The target is an XRE-family transcriptional regulator from Conexibacter, possibly just one domain of it: MEHGVITITTADRLAFGRAVRELRGRRGMSLSELGRATLVHEGYLGAVERAEVEPTLRTMVRVAGGLGVPLSVLVERYETRRRAADGGGRDGGA

The starting binder is a nanobody, numbered sequentially along its chain: QVQLVESGGGLVQAGGSLRLSCAASESSSSISIMGWFRQAPGPEREFVATIRVSDGSTYYRNSVKGRFTISRDNAKNTVYLQMNNMKPEDTAVYYCAASLPRSYPFGEGEVYWGQGTQVTVSS

Modelled complex:
């Protein structure tokens, strides 16, 4: 029963939210400006960045478009951060 | 629940001007952002310009800055897009949009779209 099931975790939401924040920061965009470019409420975008919500595919596509990058770029940043989160205990020495 | 009625599209020569208007059926605090998007032949509907209802602040796609101006008449709940120095690349169906934040923080919010108005810039 448990074999092969992949679920979304807090680590996934954190990695995605930080990827959005990173790319938004690179473009010098406020949450308000991204909200205007996407028609996604800026408060909801903030919740995505803080990992308080799991965004839909529609939201992910709109965010990538508002950032001016292909969705694949946003996903790549998520994957990089997700992999770092899996290895993070190594550097923390905990 | 929000009806958006667009007008002002048409044919214009390169370098010319057009003014689009969009009247919303519902005034007031329920609409947070109004704006314009466009879709050229091809798959993507792209952001053009938005205005926030609460403070009148504007935001533009870089390629239209200095040529397009979005404005709003609060008394009529109407948004305008003044398009100057138009280029063939501006040819598209232009859609009015209004964003309502009712689902925040539990969703991305509601967006209403007009039917679109064709703008064609001949060279």

The site combines helical residues of the target, including Glu33, Arg36 and Ala37, with a loop running from Leu39 to His41. The nanobody's CDR2 gathers around the target's Arg36, its CDR1 and framework lie against Leu39, and its CDR3 reaches across His41 to Tyr44, Arg58 and Thr59. Every structure and every rise or fall in binding described here is computed, with no measurement to confirm it. Each round mutates the baseline, meaning the best design so far.

Pro101 in the binder's CDR3 rests against the target's His41. Does P101L make the predicted association less stable? No, stability is about the same. Leucine also rests on His41, so either nonpolar side chain seems able to supply this contact. The baseline keeps its proline.

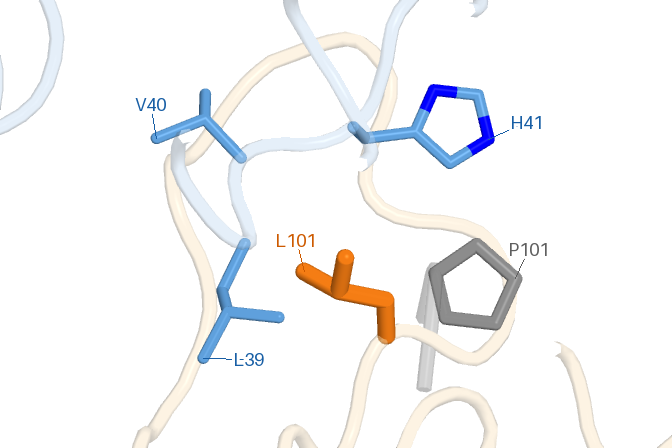
P101L is shown with the target's Leu39, Val40 and His41, the old side chain in gray, the new one in orange and target residues in blue. Each close-up shows one of several predicted models, with close polar atoms joined by dashes; the discussion ignores those that don't recur across predictions.

Thr50 in CDR2 packs against the target's Arg36. Is the prediction a gain, a loss or no change for T50D? A loss, and the mutation is dropped. The binder no longer settles into a reliable pose. An acid near arginine looks attractive, but a carboxylate in this snug spot may shed its water without forming a good salt bridge.

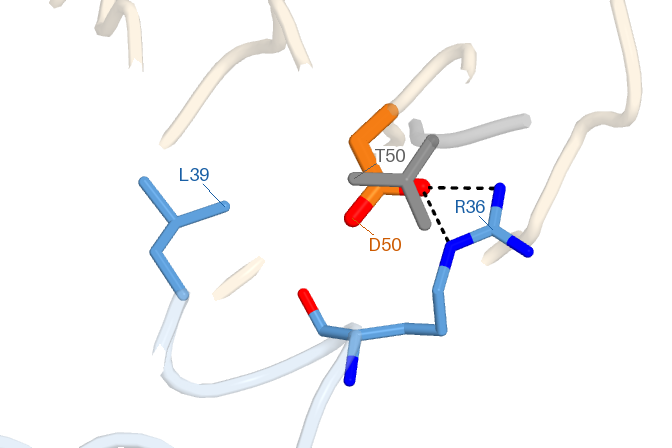
T50D is shown with the target's Arg36 and Leu39.

Arg102 in CDR3 makes no lasting contact with the target. What is the predicted binding outcome of R102P? An improvement, and this becomes the baseline. Pro102 lies against the target's His41, and the binder's Glu108 gains a salt bridge to the target's Arg62. Proline probably helps by stiffening the loop while offering the histidine ring a nonpolar surface.

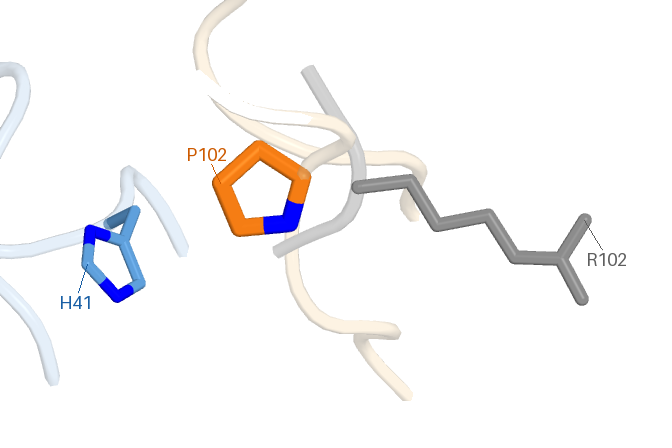
R102P is shown with the target's His41.

In this baseline, the binder's Pro101 has no steady hold on the target. Does P101K reduce predicted binding? Yes, it does, so it is not kept. Lysine finds no stable partner either, leaving the contacts unable to explain the decline.

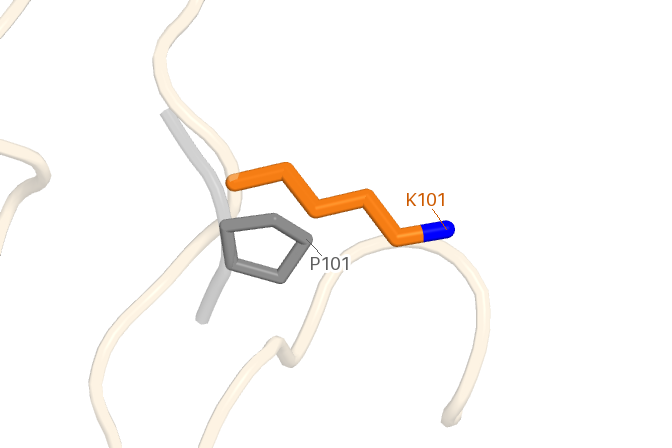
P101K is shown with no target residue near enough to draw.

The binder's Thr50 still sits against the target's Arg36. Does T50E make the modelled association less stable? Yes, far less stable, and threonine stays. No dependable pose emerges. Both acids have now fared poorly, the longer one more so, which suggests that this position suits a small, uncharged side chain.

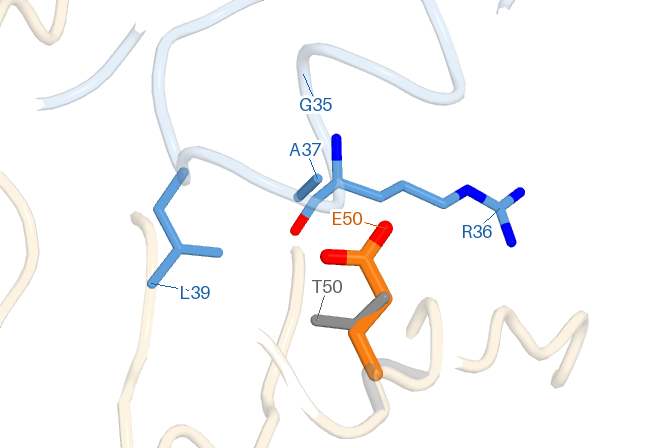
T50E is laid onto the earlier design's pose, with the target's Gly35, Arg36, Ala37 and Leu39.

Ser57 in CDR2 hydrogen-bonds to the target's Arg36. Is a gain, a loss or no change expected from S57I? A large loss, and the mutation is discarded. The binder's placement becomes uncertain. Isoleucine has no hydroxyl to offer the arginine, and its branched bulk may also crowd it.

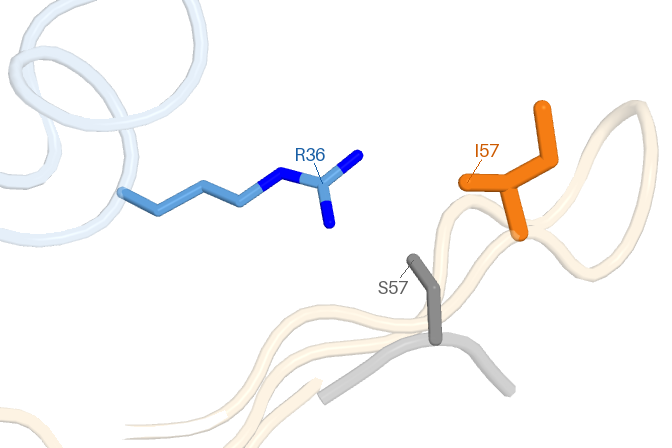
S57I is shown with the target's Arg36.

What is the computed binding outcome of S57A, at that same serine bonded to the target's Arg36? A reduction, so serine remains. Ala57 makes no lasting contact, and the backbone hydrogen bond between the binder's Glu108 and the target's His41 also disappears. Alanine is essentially serine without its hydroxyl, so the hydroxyl itself appears to matter, and bulk alone is unlikely to explain the isoleucine result.

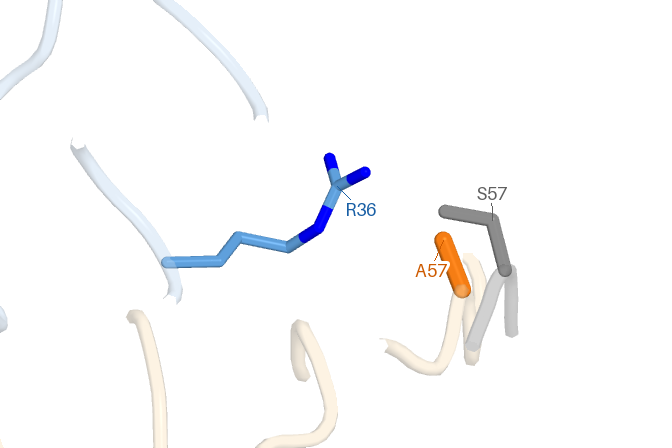
S57A is shown with the target's Arg36.

In CDR3, Pro101 and Phe106 have no steady target contacts, while Gly107 grazes the target's Tyr44. Does P101K/F106Y/G107D reduce predicted binding? No, it increases it, and all three mutations enter the baseline. Tyr106 packs against the target's Ala47, Glu52 and Val53 and hydrogen-bonds to that glutamate, something phenylalanine's side chain cannot do. Asp107 leans on the target's His41, with which both it and the binder's Leu100 form backbone hydrogen bonds. Lys101 only brushes His41. Since P101K alone was unfavorable, the benefit plausibly comes from the other two or from the combination, but no single mutation can be credited.

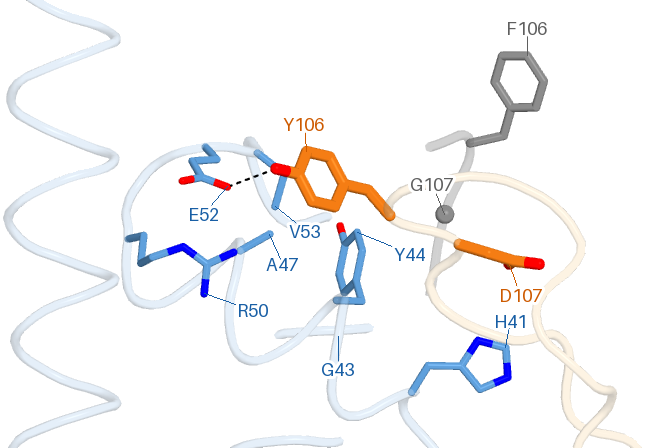
F106Y and G107D are shown with the old binder laid onto the new pose, near the target's His41, Tyr44, Ala47, Glu52 and Val53.

Gly109 in CDR3 lightly touches the target's His41. Does G109V make the predicted association less stable? Yes, by a wide margin, and glycine is retained. Val109 merely skims the target's Arg62. The binder's Thr50 and Glu108 gain hydrogen bonds to the target's Arg36 backbone and Thr56, respectively. However, the binder's Leu100 loses its bond to His41, and Tyr106 lets go of the target's Glu52. The loop probably needs glycine's small size or backbone freedom to hold its shape.

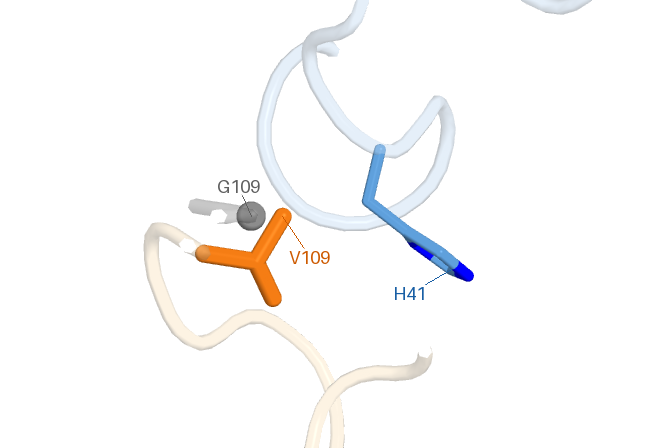
G109V is shown with the target's His41.

The binder's Asp107 packs against the target's His41 and shares a backbone hydrogen bond with it. Is the prediction a gain, a loss or no change for D107Q? A loss, leaving the baseline as it was. Gln107 only grazes the target's His41 and Tyr44. The binder's Leu100 loses its His41 bond, and Tyr106 stops packing on the target's Glu52. A longer, neutral side chain seems to support this loop arrangement less well.

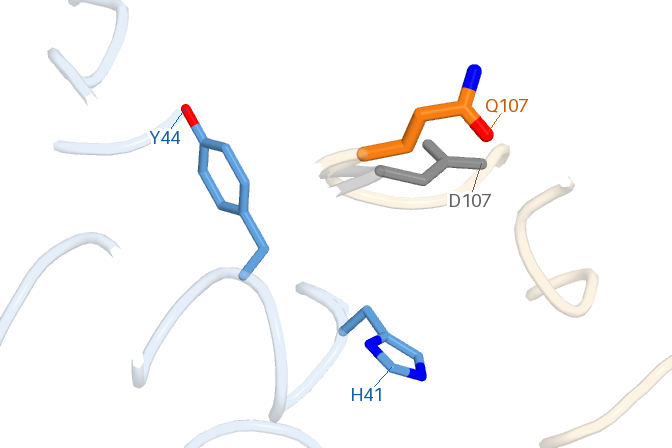
D107Q is shown with the target's His41 and Tyr44.

What is the predicted binding outcome of D107Y, which replaces the same aspartate lying against the target's His41? A reduction, so aspartate stays. Tyr107 makes only glancing contact with the target's Tyr44. The binder's Leu100 again loses its His41 bond, and Tyr106 loses both its packing and its hydrogen bond with the target's Glu52. Two different replacements disturb the same neighbors, suggesting that aspartate's short reach or its charge helps organize the loop.

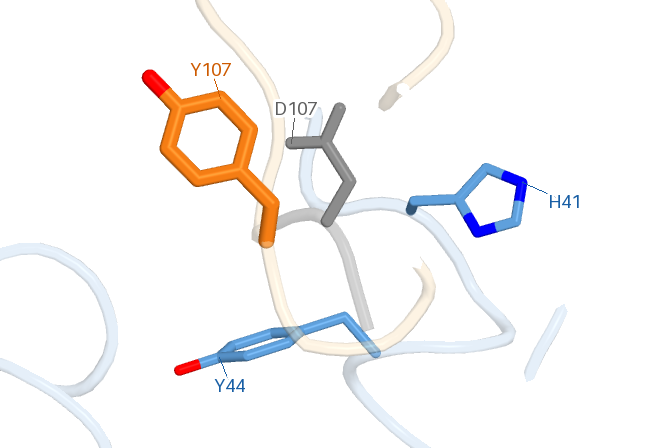
D107Y is shown with the target's His41 and Tyr44.

The binder's Leu100 and Glu108 form backbone hydrogen bonds with the target's His41, and Pro102 rests on it. Glu108 also packs on the target's Tyr44, forms a salt bridge with Arg58 and hydrogen-bonds to Thr59. Does L100Y/P102S/E108H reduce modelled binding? Yes, sharply, and none of it is kept. No trustworthy pose is found. Losing both the proline's rigidity and the glutamate's charge could be responsible, though the three effects cannot be separated.

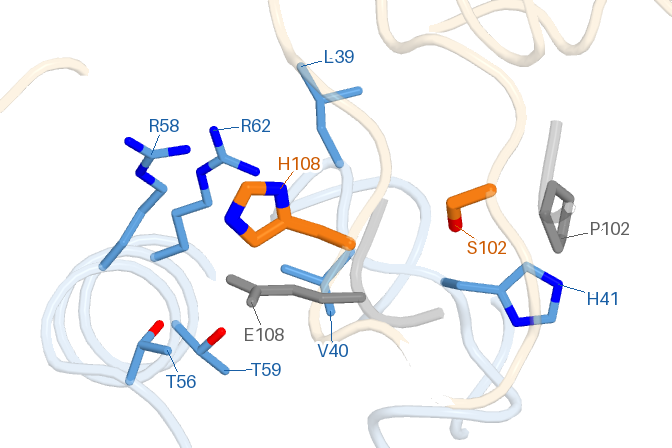
E108H and P102S are shown with the target's His41, Thr56, Arg58, Thr59 and Arg62.

In CDR2, Arg52 lies against the target's Arg36 despite their like charges, and Tyr59 packs on the target's Glu33 and Arg36. In CDR3, Leu100 has its backbone bond to the target's His41. Does R52E/Y59L/L100T make the computed association less stable? Yes, much less stable, and the baseline stands. In the binder, Leu59 keeps the tyrosine's partners, but Glu52 hardly reaches Arg36 and Thr100 has no steady contact. Ser57 loses its bonds to Arg36, and Asp107 its bond to His41. New packing by the binder's Val111 on the target's Arg62, and Trp113 on Leu39, evidently does not compensate. Removing an apparent charge clash is no guarantee of a gain, although the blame here cannot be assigned to one mutation.

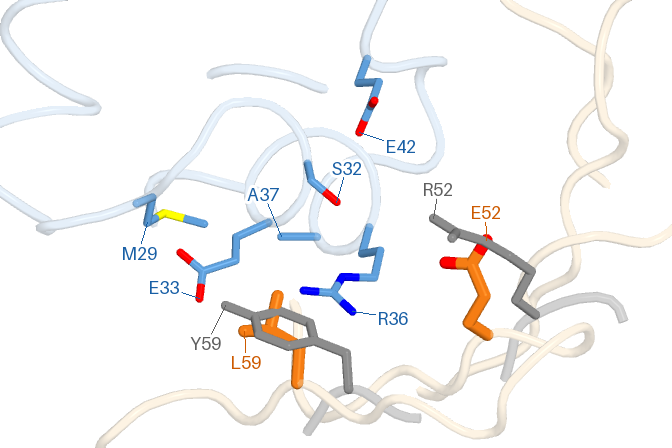
Y59L and R52E are shown with the target's Ser32, Glu33, Arg36 and Glu42.

Ser99 in CDR3 sits against the target's Leu39. Is a gain, a loss or no change expected from S99L? A gain, making this the new baseline. Leu99 touches both Leu39 and the target's His41, and the framework's Trp113 now packs on Leu39 too. A larger hydrophobic side chain probably covers the target's leucine better than small, polar serine does.

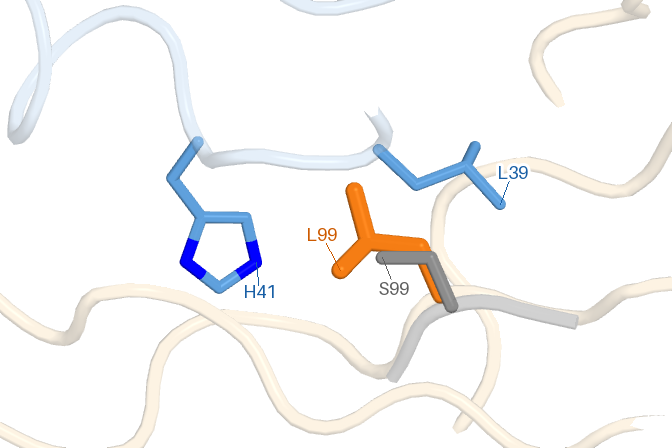
S99L is shown with the target's Leu39 and His41.

Ile33 in CDR1 now only brushes the target's Arg36 and Leu39. What is the predicted binding outcome of I33L? No meaningful shift, so isoleucine stays. Leu33 packs on Arg36 but no longer touches Leu39, apparently an even trade between similar side chains.

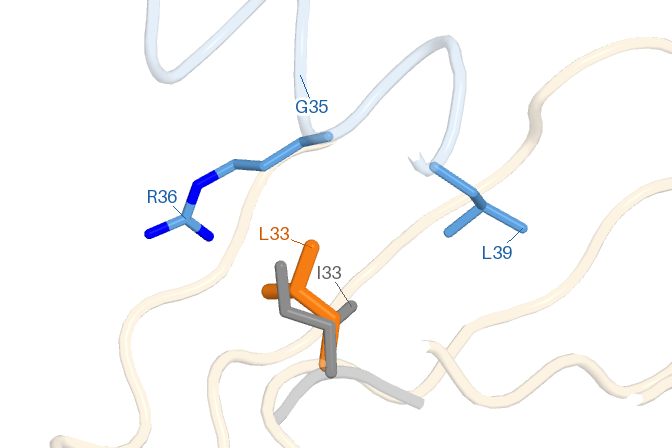
I33L is shown with the target's Gly35, Arg36 and Leu39.

The binder's Ser57 hydrogen-bonds to the target's Arg36, Tyr59 packs on Glu33 and Arg36, and Leu99 covers Leu39 and His41. Does S57E/Y59W/L99I reduce predicted binding? Yes, greatly, and the set is dropped. Glu57 forms a salt bridge with Arg36, Trp59 keeps the tyrosine's partners, and Ile99 adds the target's Val40 to the leucine's contacts. Yet the binder's Arg52 loses its packing on Arg36, its hydrogen bond to the target's Ser32 and its salt bridge to Glu42. The larger CDR2 side chains may displace it, but none of these mutations is tested alone.

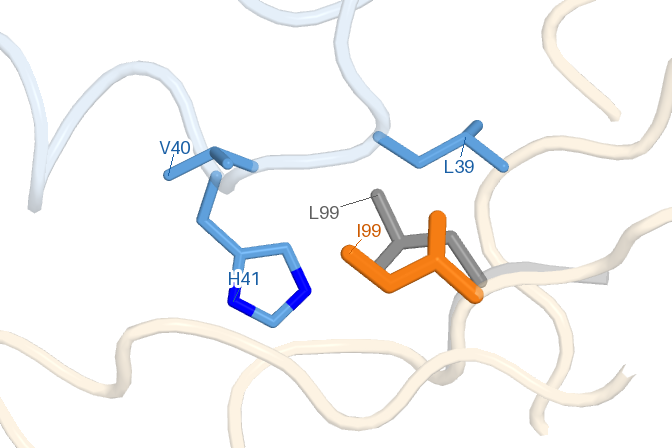
L99I is shown with the target's Leu39, Val40 and His41.

Tyr104 in CDR3 has no lasting target contact in this baseline. Does Y104S make the modelled association less stable? Yes, it does, and tyrosine is kept. Ser104 makes no steady contact either, but the binder's Asp107 loses its packing and backbone bond with the target's His41. The aromatic ring may brace the loop from within.

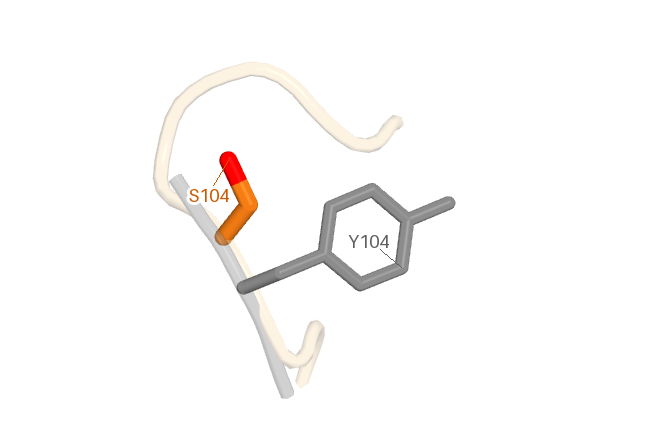
Y104S is shown with no target residue near enough to draw.

The best design carries S99L/P101K/R102P/F106Y/G107D, has a confidently modelled interface and is predicted to bind far better than the starting nanobody: QVQLVESGGGLVQAGGSLRLSCAASESSSSISIMGWFRQAPGPEREFVATIRVSDGSTYYRNSVKGRFTISRDNAKNTVYLQMNNMKPEDTAVYYCAALLKPSYPYDEGEVYWGQGTQVTVSS

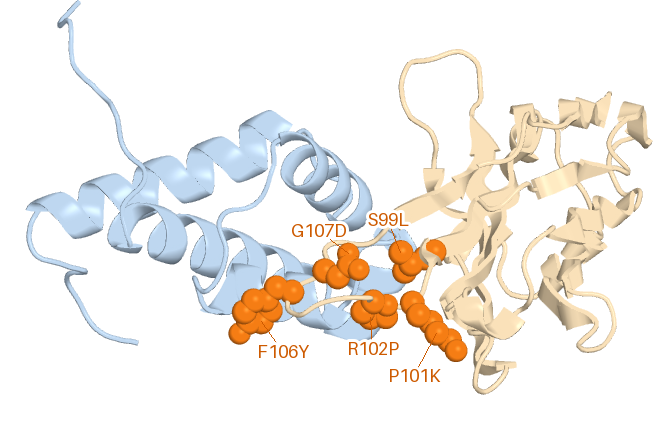
The final complex is shown with the target in pale blue, the binder in pale orange and the side chains that differ from the start as orange spheres.

Around the target's Arg36, the predictions favor a small, neutral Thr50 and a hydroxyl-bearing Ser57 on the binder, alongside Tyr59 and an Arg52 that also reaches the target's Ser32 and Glu42. They favor hydrophobic cover for the target's Leu39, supplied by the binder's Leu99, Phe37, Val111 and Trp113. The target's His41 is best met by backbone hydrogen bonds from the binder's Leu100, Asp107 and Glu108, with Pro102 packed against it. The binder's Tyr106 extends the interface to the target's Ala47, Glu52 and Val53, while Glu108 reaches the target's Tyr44 and Thr59.

The predictions disfavor acids at binder position 50, nonpolar replacements at 57 and larger neutral side chains at 107. They also argue against replacing the binder's Gly109 with valine or trimming Tyr104, since residues that scarcely touch the target may still hold CDR3 in the shape this site prefers.